Tuning a minibinder against a DUF5104 domain protein

The target is a DUF5104 domain-containing protein from Alphaproteobacteria.

Target sequence: MRRFVKTGMMLAASLLLWSCAGETINAKRGGIMKTDAELRREDVSDYMTYLKLTKEIGPLDQDYILLSFRLIREMVLDDMFKDRPERVKIALRDVLNYHPTAEVRPAIVHEAVEHELMNTESMWVVDGSVPYEYVLDVELGEIPIKNDDQSEDKALSVMLVLFDIKGNQVGEWFGFMKREKGGKSWY

Starting binder sequence: MIRAFDDGILIFSRRPGEPPVAEDLTDEQLEEALDALAYFRAQREFHRLFGPDSDADFDEFRRAQ

Backbone model:
């Protein structure tokens, strides 16, 4: 026996070693033995397809959404979200765009971020009428990056900033993504 | 903490008041990451001071800092 469809997944996941063992226990059994990471990538791909079909999102919207999703995955690994008896309630503020010429639509990024936060199993997004523990800001930017040939490109950037209800910053997650010349985003 | 990932993304993860800590970065990656963060923070400050509809020039603002 090929040890399971998991064996094929384990070869791909052998680059992701130890996380596979824990994550595959939680994988659904819908005829496919996929790691949790593979299932999350498929969910993101399905959601992105939904947005493309229904919201007319452009490549820039897609790139900011994917980068935001990656930062959310890093944020929820923070110890402040571990061992909680219930999901943490978050108020999500409007997305701010510091990029002067970007044609990104902050409202669609907001919708996508809300969707991903709800998917995390660690938190709920609530409106201001429900008690919440933290406020989350999402900030979009674009930064110059120098290539090896001294030419300058632009990288997309996102920052997540989390505040407690007293207004104290309790964490920040900043990421940026170089777009490969030749036009392919990382998702 | 500053980490690089295989897909070309660099992520900073910080608590208030903590210095940046880099793991498994080349000197070039670290310099790039710190420059990116500084540029982004200047964008934030520029936006805070002048708003989205200002005639102000970000490059001039950045140089005066």
């Amino acid at each position: 026996m090929r040890r399971f469809v998991k064996t094929g997944m384990m070869l791909a996941a052998s680059l992701l070693l130890w996380s596979c063992a824990g994550e595959t226990i939680n994988a659904k059994r819908g005829g496919i033995m996929k790691t949790d990471a593979e299932l999350r990538r498929e969910d993101v791909s399905d959601y992105m397809t939904y947005l493309k079909l229904t919201k007319e999102i452009g490549p820039l919207d897609q790139d900011y959404i994917l980068l935001s999703f990656r930062l959310i995955r890093e944020m929820v690994l923070d110890d402040m979200f571990k061992d909680r008896p219930e999901r943490v309630k978050i108020a999500l503020r409007d997305v701010l765009n510091y990029h002067p010429t970007a044609e990104v639509r902050p409202a669609i990024v907001h919708e996508a971020v809300e969707h991903e936060l709800m998917n995390t199993e660690s938190m709920w997004v609530v409106d201001g009428s429900v008690p919440y523990e933290y406020v989350l800001d999402v900030e979009l930017g674009e930064i110059p990056i120098k290539n090896d040939d001294q030419s300058e490109d632009k990288a997309l950037s996102v920052m997540l900033v989390l505040f407690d209800i007293k207004g104290n910053q309790v964490g920040e997650w900043f990421g940026f993504m170089k777009r490969e010349k030749g036009g392919k985003s990382w998702y | 903490m500053i980490r690089a990932f295989d897909d070309g993304i660099l992520i900073f993860s910080r608590r208030p008041g903590e210095p940046p800590v880099a793991e498994d970065l080349t000197d070039e990656q670290l310099e790039e990451a710190l420059d990116a963060l500084a540029y982004f923070r200047a964008q934030r400050e520029f936006h805070r001071l002048f708003g989205p509809d200002s005639d102000a020039d970000f490059d001039e603002f950045r140089r005066a800092q």

All structures and binding outcomes here are computational estimates, and none has been measured.

The first variant, Glu32→Gly, is predicted to bind about as well as the starting design. In the binder's helix, Glu32 lies against target Ile145 and Phe176 and forms a salt bridge with target Lys178. Glycine gives all that up, while binder Gly8 gains a backbone hydrogen bond to target Tyr187. Either the glutamate contributes little or the new bond offsets its loss. The starting design remains the running best.

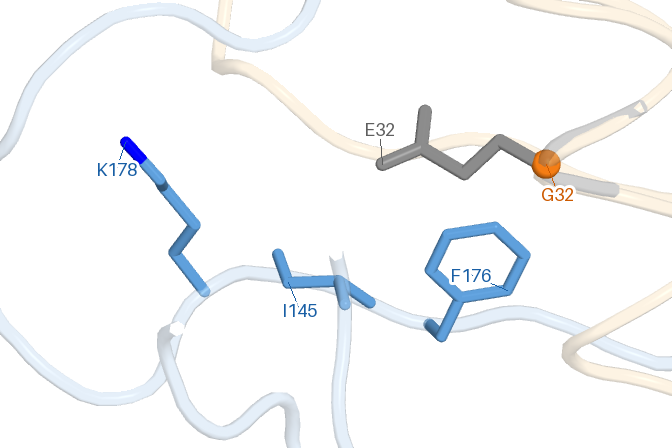
Glu32→Gly beside target Ile145, Phe176 and Lys178, with the old side chain in gray, the new residue in orange and the target's residues in blue. In every panel, a dashed line is a polar contact in that particular model; the text counts only contacts that most of the models share.

With Leu10→Val, the modelled complex is likely tighter, and this variant becomes the running best. Position 10 is on the binder's second strand, where either residue makes a backbone hydrogen bond with target Phe176 and rests against it. Binder Phe12 now reaches Phe176 too, while binder Phe40 loses target Leu140 and Ser157. Valine is beta-branched and favors an extended backbone, so it may suit this strand pairing better than leucine.

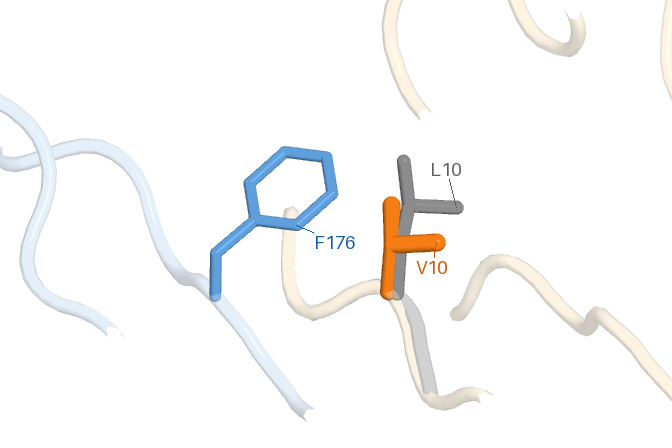
Leu10→Val next to target Phe176.

Following Asp55→Glu, the complex shows essentially unchanged predicted binding. This binder loop position has no lasting contact with the target as either acid, so an extra methylene has little to act on. Binder Asp7 picks up a contact with target Trp186 to no evident benefit, and Asp55 stays.

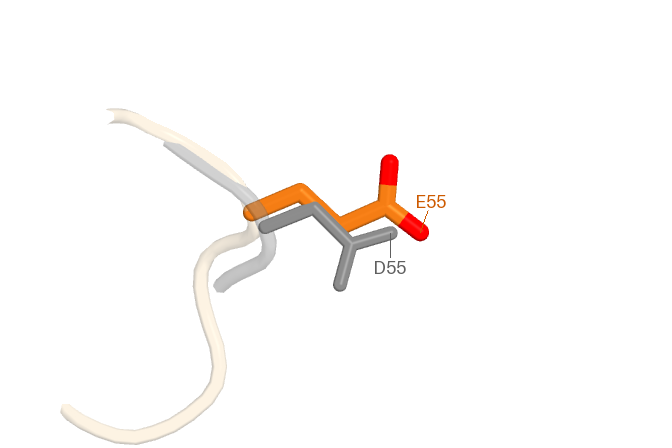
Asp55→Glu, with no target residue near enough to be drawn.

Once Phe5→Asp + Ile11→Ser + Gln43→His are made, the binder is expected to grip the target far more loosely than the running best does. On the first strand, Asp5 replaces a glancing contact with target Arg70 by a salt bridge. On the second, Ser11 hydrogen-bonds to target Glu74 but gives up the isoleucine's packing against target Leu71 and Glu74. In the helix, His43 loses the glutamine's hydrogen bond to the backbone of target Glu142 and only grazes target Tyr98, which Gln43 leans on.

The new polar pairs, and some added packing by binder Phe40 and Arg44, apparently cannot repay those losses. The damage cannot be assigned to any one substitution, and all three are dropped.

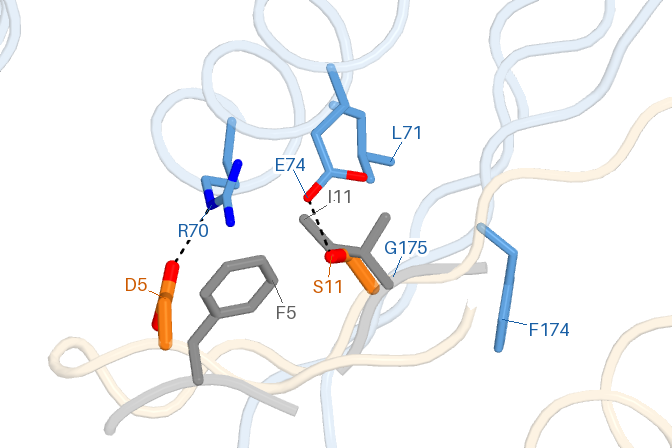
Ile11→Ser and Phe5→Asp among target Arg70, Leu71, Glu74 and Phe174.

The His47→Tyr variant is judged equivalent to the running best in predicted binding. Both rings sit against target Tyr98 from the binder's helix, so the larger one seems to do the same job. The contact between binder Asp7 and target Trp186 appears again, and the running best is unchanged.

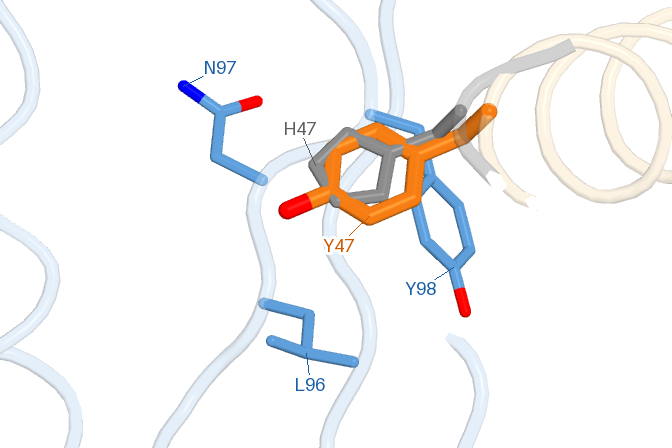
His47→Tyr near target Leu96, Asn97 and Tyr98.

The complex bearing Arg44→Phe is predicted to be far looser than that of the running best. Arg44, in the binder's helix, lies along target Tyr98 and forms a salt bridge with target Glu139. Phenylalanine leaves Tyr98 and presses against Glu139, whose charge it cannot balance. Its neighbors change too: binder Phe40 trades Tyr98 for target Leu140 and Ser157, and binder Gln43 loses its hydrogen bond to the target Glu142 backbone. A bulky, rigid ring here may therefore disturb how this stretch of helix sits. Arg44 is retained.

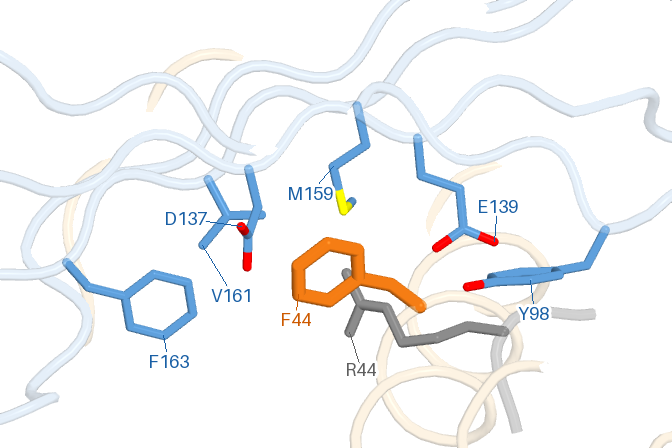
Arg44→Phe with target Tyr98, Glu139, Met159 and Val161 around it.

Following Phe12→Ile, the complex shows improved computed binding, making this the running best. On the binder's second strand, isoleucine keeps the backbone hydrogen bond and side-chain contact with target Phe174 but no longer reaches target Phe176. Binder Phe40 regains target Leu140 and Ser157. As at position 10, a smaller, beta-branched residue comes out ahead, which suggests that strand preference and fit matter more here than bulk.

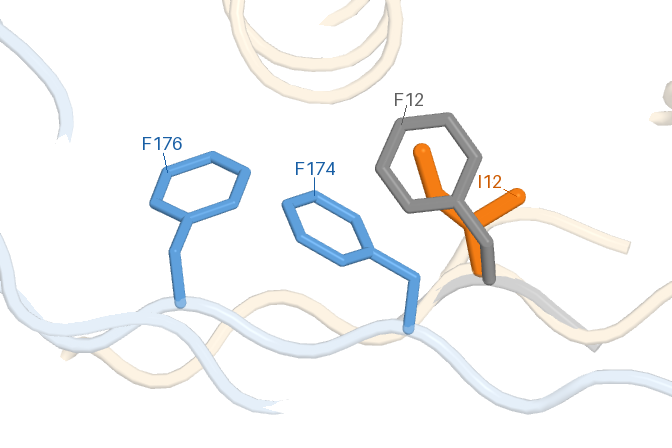
Phe12→Ile beside target Phe174 and Phe176.

With Asp6→Tyr + Ala33→Ser + Ala36→Leu in place, the binder is expected to hold the target more loosely. Loop position 6 merely swaps one faint contact for another, and helix position 33 touches target Phe176 either way. Also in the helix, Leu36 keeps Phe176 and adds target Ile143, Ile145 and Ala155, but loses the alanine's contact with target Phe174. Binder Val10 gains target Tyr187, while binder Glu32 and Phe40 lose target Ile145 and Leu140, respectively. Leucine may be wedging the helix away from the target's sheet, although no variant tests it alone. The set is discarded.

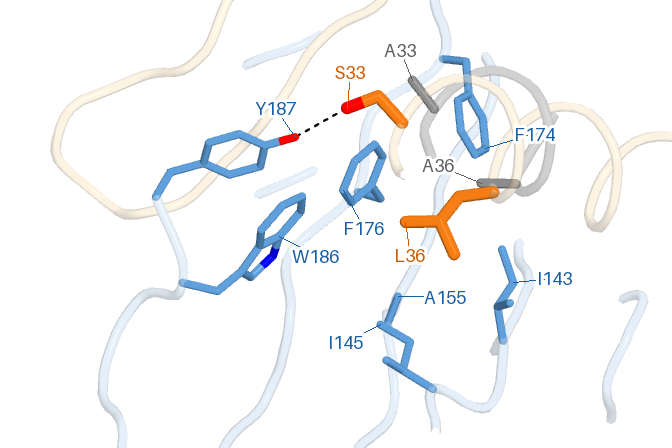
Ala36→Leu and Ala33→Ser facing target Ile143, Ile145, Ala155, Phe174 and Phe176.

Set against the running best, Glu32→Gln comes out about equal in predicted binding. Glutamine stays on target Ile145 and hydrogen-bonds to the backbone of target Lys146, but loses target Phe176 and the salt bridge to target Lys178. Together with the glycine result, this suggests that the salt bridge is dispensable. The substitution is not carried forward.

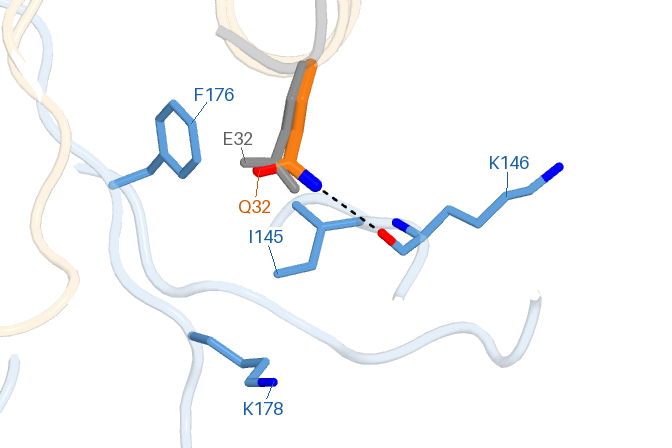
Glu32→Gln with target Ile145, Lys146, Phe176 and Lys178.

When His47→Tyr is tried again, now alongside Ile12, the modelled complex is likely no tighter or looser than the running best. Tyrosine again takes over the histidine's contact with target Tyr98, and nothing else shifts. The running best stays as it is.

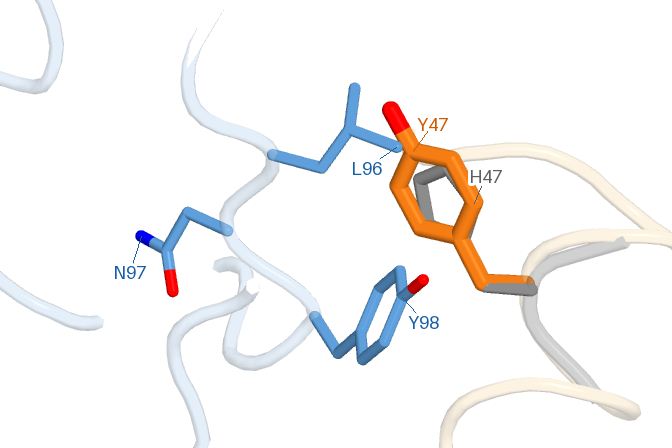
His47→Tyr in the Ile12 binder, near target Leu96, Asn97 and Tyr98.

Following Asp7→Tyr, predicted binding is severely impaired. Asp7, in the loop between the binder's first two strands, forms a salt bridge with target Arg70. Tyrosine abandons it and lies against target Trp186 instead. With no other contact changing, the lost charge pair is the likeliest cause, though aspartate may also suit the shape of this short turn. Asp7 is kept.

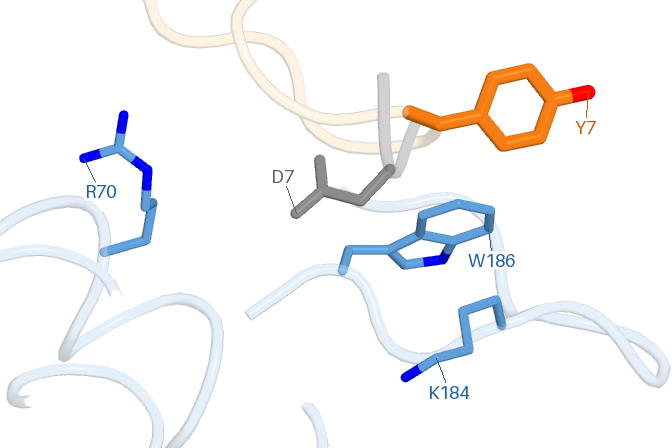
Asp7→Tyr among target Arg70, Lys184 and Trp186.

Once Asp27→Glu is made, the binder is expected to grip about as tightly as before. Neither acid at this helix position makes a stable contact with the target, and the charge is conserved, so there is little to change. Asp27 remains.

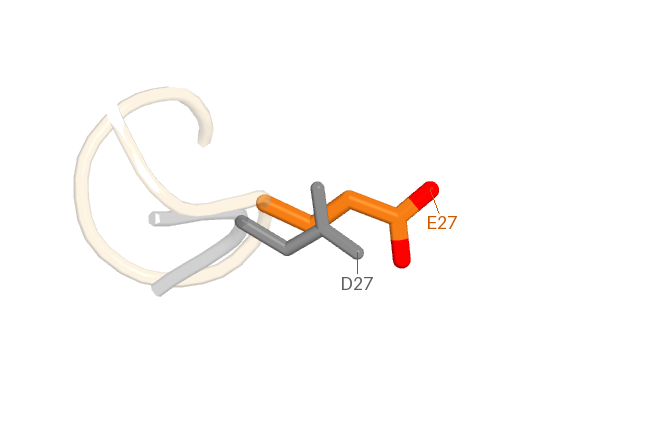
Asp27→Glu, with no target residue within drawing distance.

The Arg14→Ser + Gln29→Glu + Arg44→Val variant is judged on a par with the running best in computed binding. Ser14 preserves the second strand's backbone hydrogen bond with target Glu172 and adds a further hydrogen bond to it, while helix position 29 stays clear of the target. Val44 loses the salt bridge to target Glu139 but still touches target Tyr98, which binder Phe40 lets go.

Arg44→Phe loses that same salt bridge and the same Phe40 contact, so those losses alone probably do not explain its result. Unlike phenylalanine, valine stays on Tyr98 and leaves the binder's Gln43 hydrogen bond intact, although its companion substitutions could also be masking a cost. None of the three is adopted.

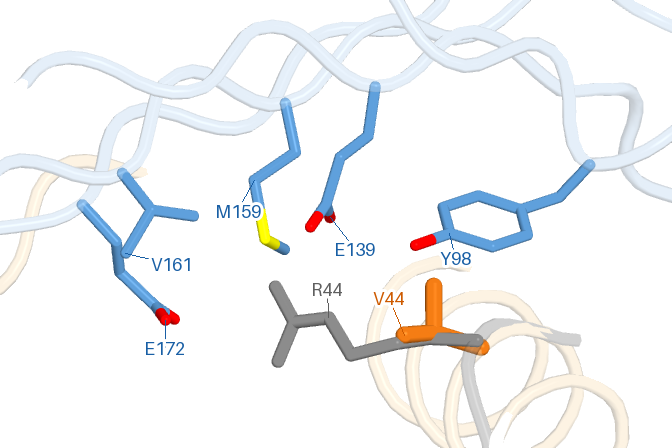
Arg44→Val with target Tyr98, Glu139, Met159, Val161 and Glu172.

The complex formed with Arg15→Lys + Ala42→Leu + His47→Tyr is likely tighter, by prediction, and all three substitutions enter the running best. In the loop after the second strand, Lys15 keeps the salt bridge to target Asp78 and now also nestles against that residue. Leu42, in the helix, makes no more contact with the target than alanine does, and Tyr47 sits on target Tyr98 as histidine does. Since Tyr47 is neutral on its own, the closer fit of Lys15 is a plausible contributor, but an effect of Leu42 within the binder, or of the combination, cannot be excluded.

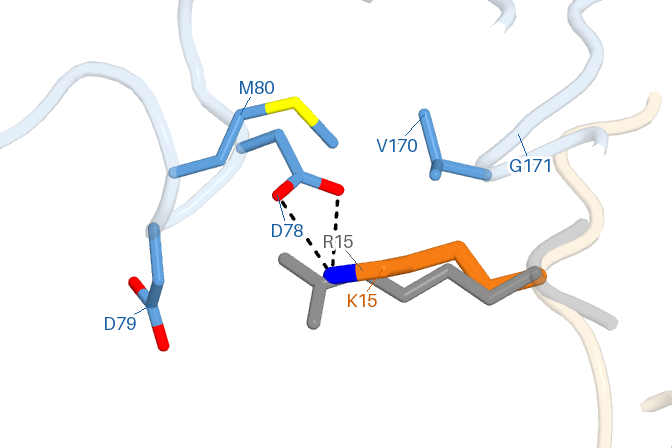
Arg15→Lys near target Asp78, Asp79, Met80 and Val170.

Following Ile9→Val + Pro16→Glu + Leu37→Met, the complex shows weaker predicted binding. On the second strand, Val9 still meets target Arg70 and Met177 but falls short of target Leu67. In the loop, Glu16 only brushes target Gln169 and Val170, whereas proline rests on Val170. In the helix, Met37 keeps target Phe174 and adds target Met159. The lost nonpolar packing, and perhaps the loss of proline's rigidity, may outweigh that gain, but the effects cannot be separated. The running best stands.

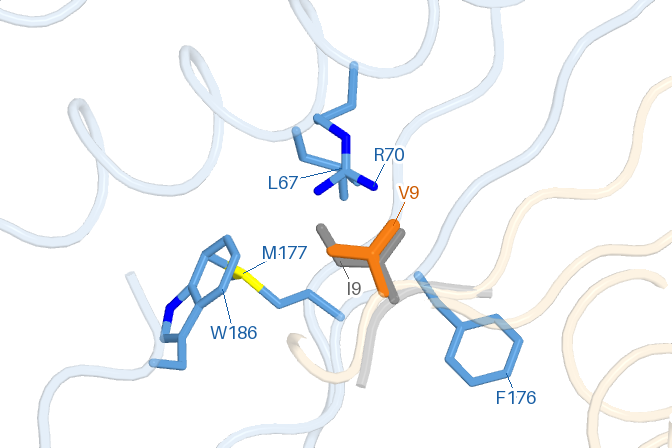
Ile9→Val among target Leu67, Arg70, Phe176, Met177 and Trp186.

The best design overall carries Leu10→Val + Phe12→Ile + Arg15→Lys + Ala42→Leu + His47→Tyr. It is predicted to bind far better than the starting design, and its interface is modelled with confidence.

Final binder sequence: MIRAFDDGIVIISRKPGEPPVAEDLTDEQLEEALDALAYFRLQREFYRLFGPDSDADFDEFRRAQ

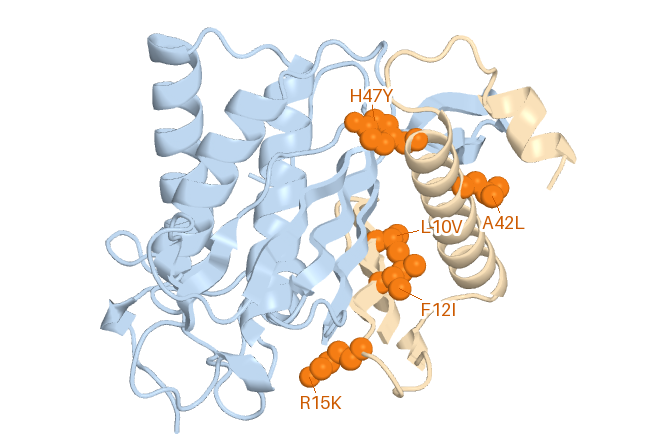
The whole final complex, with the target in pale blue, the binder in pale orange and the side chains that differ from the start as orange spheres.

For this target, the predictions favor a binder strand whose positions 10, 12 and 14 pair with the backbone of target Phe176, Phe174 and Glu172, with compact, beta-branched side chains at 10 and 12. They favor aspartate at binder position 7, facing target Arg70. On the weaker evidence of combined substitutions, they also favor isoleucines at 9 and 11 to reach target Leu67 and Leu71, lysine at 15 beside target Asp78, and proline at 16 on target Val170.

Along the binder's helix, the favored models have a small residue at 36, Phe40 spread over the target's sheet, Gln43 bonded to the target Glu142 backbone, and positions 44 and 47 against target Tyr98. Binder position 32 is tolerant, as are 27 and 55 to a swap of acids. The predictions argue against an aromatic ring at 7 or 44 and, more tentatively, against enlarging Ala36 or trading the strand's hydrophobic packing for polar contacts.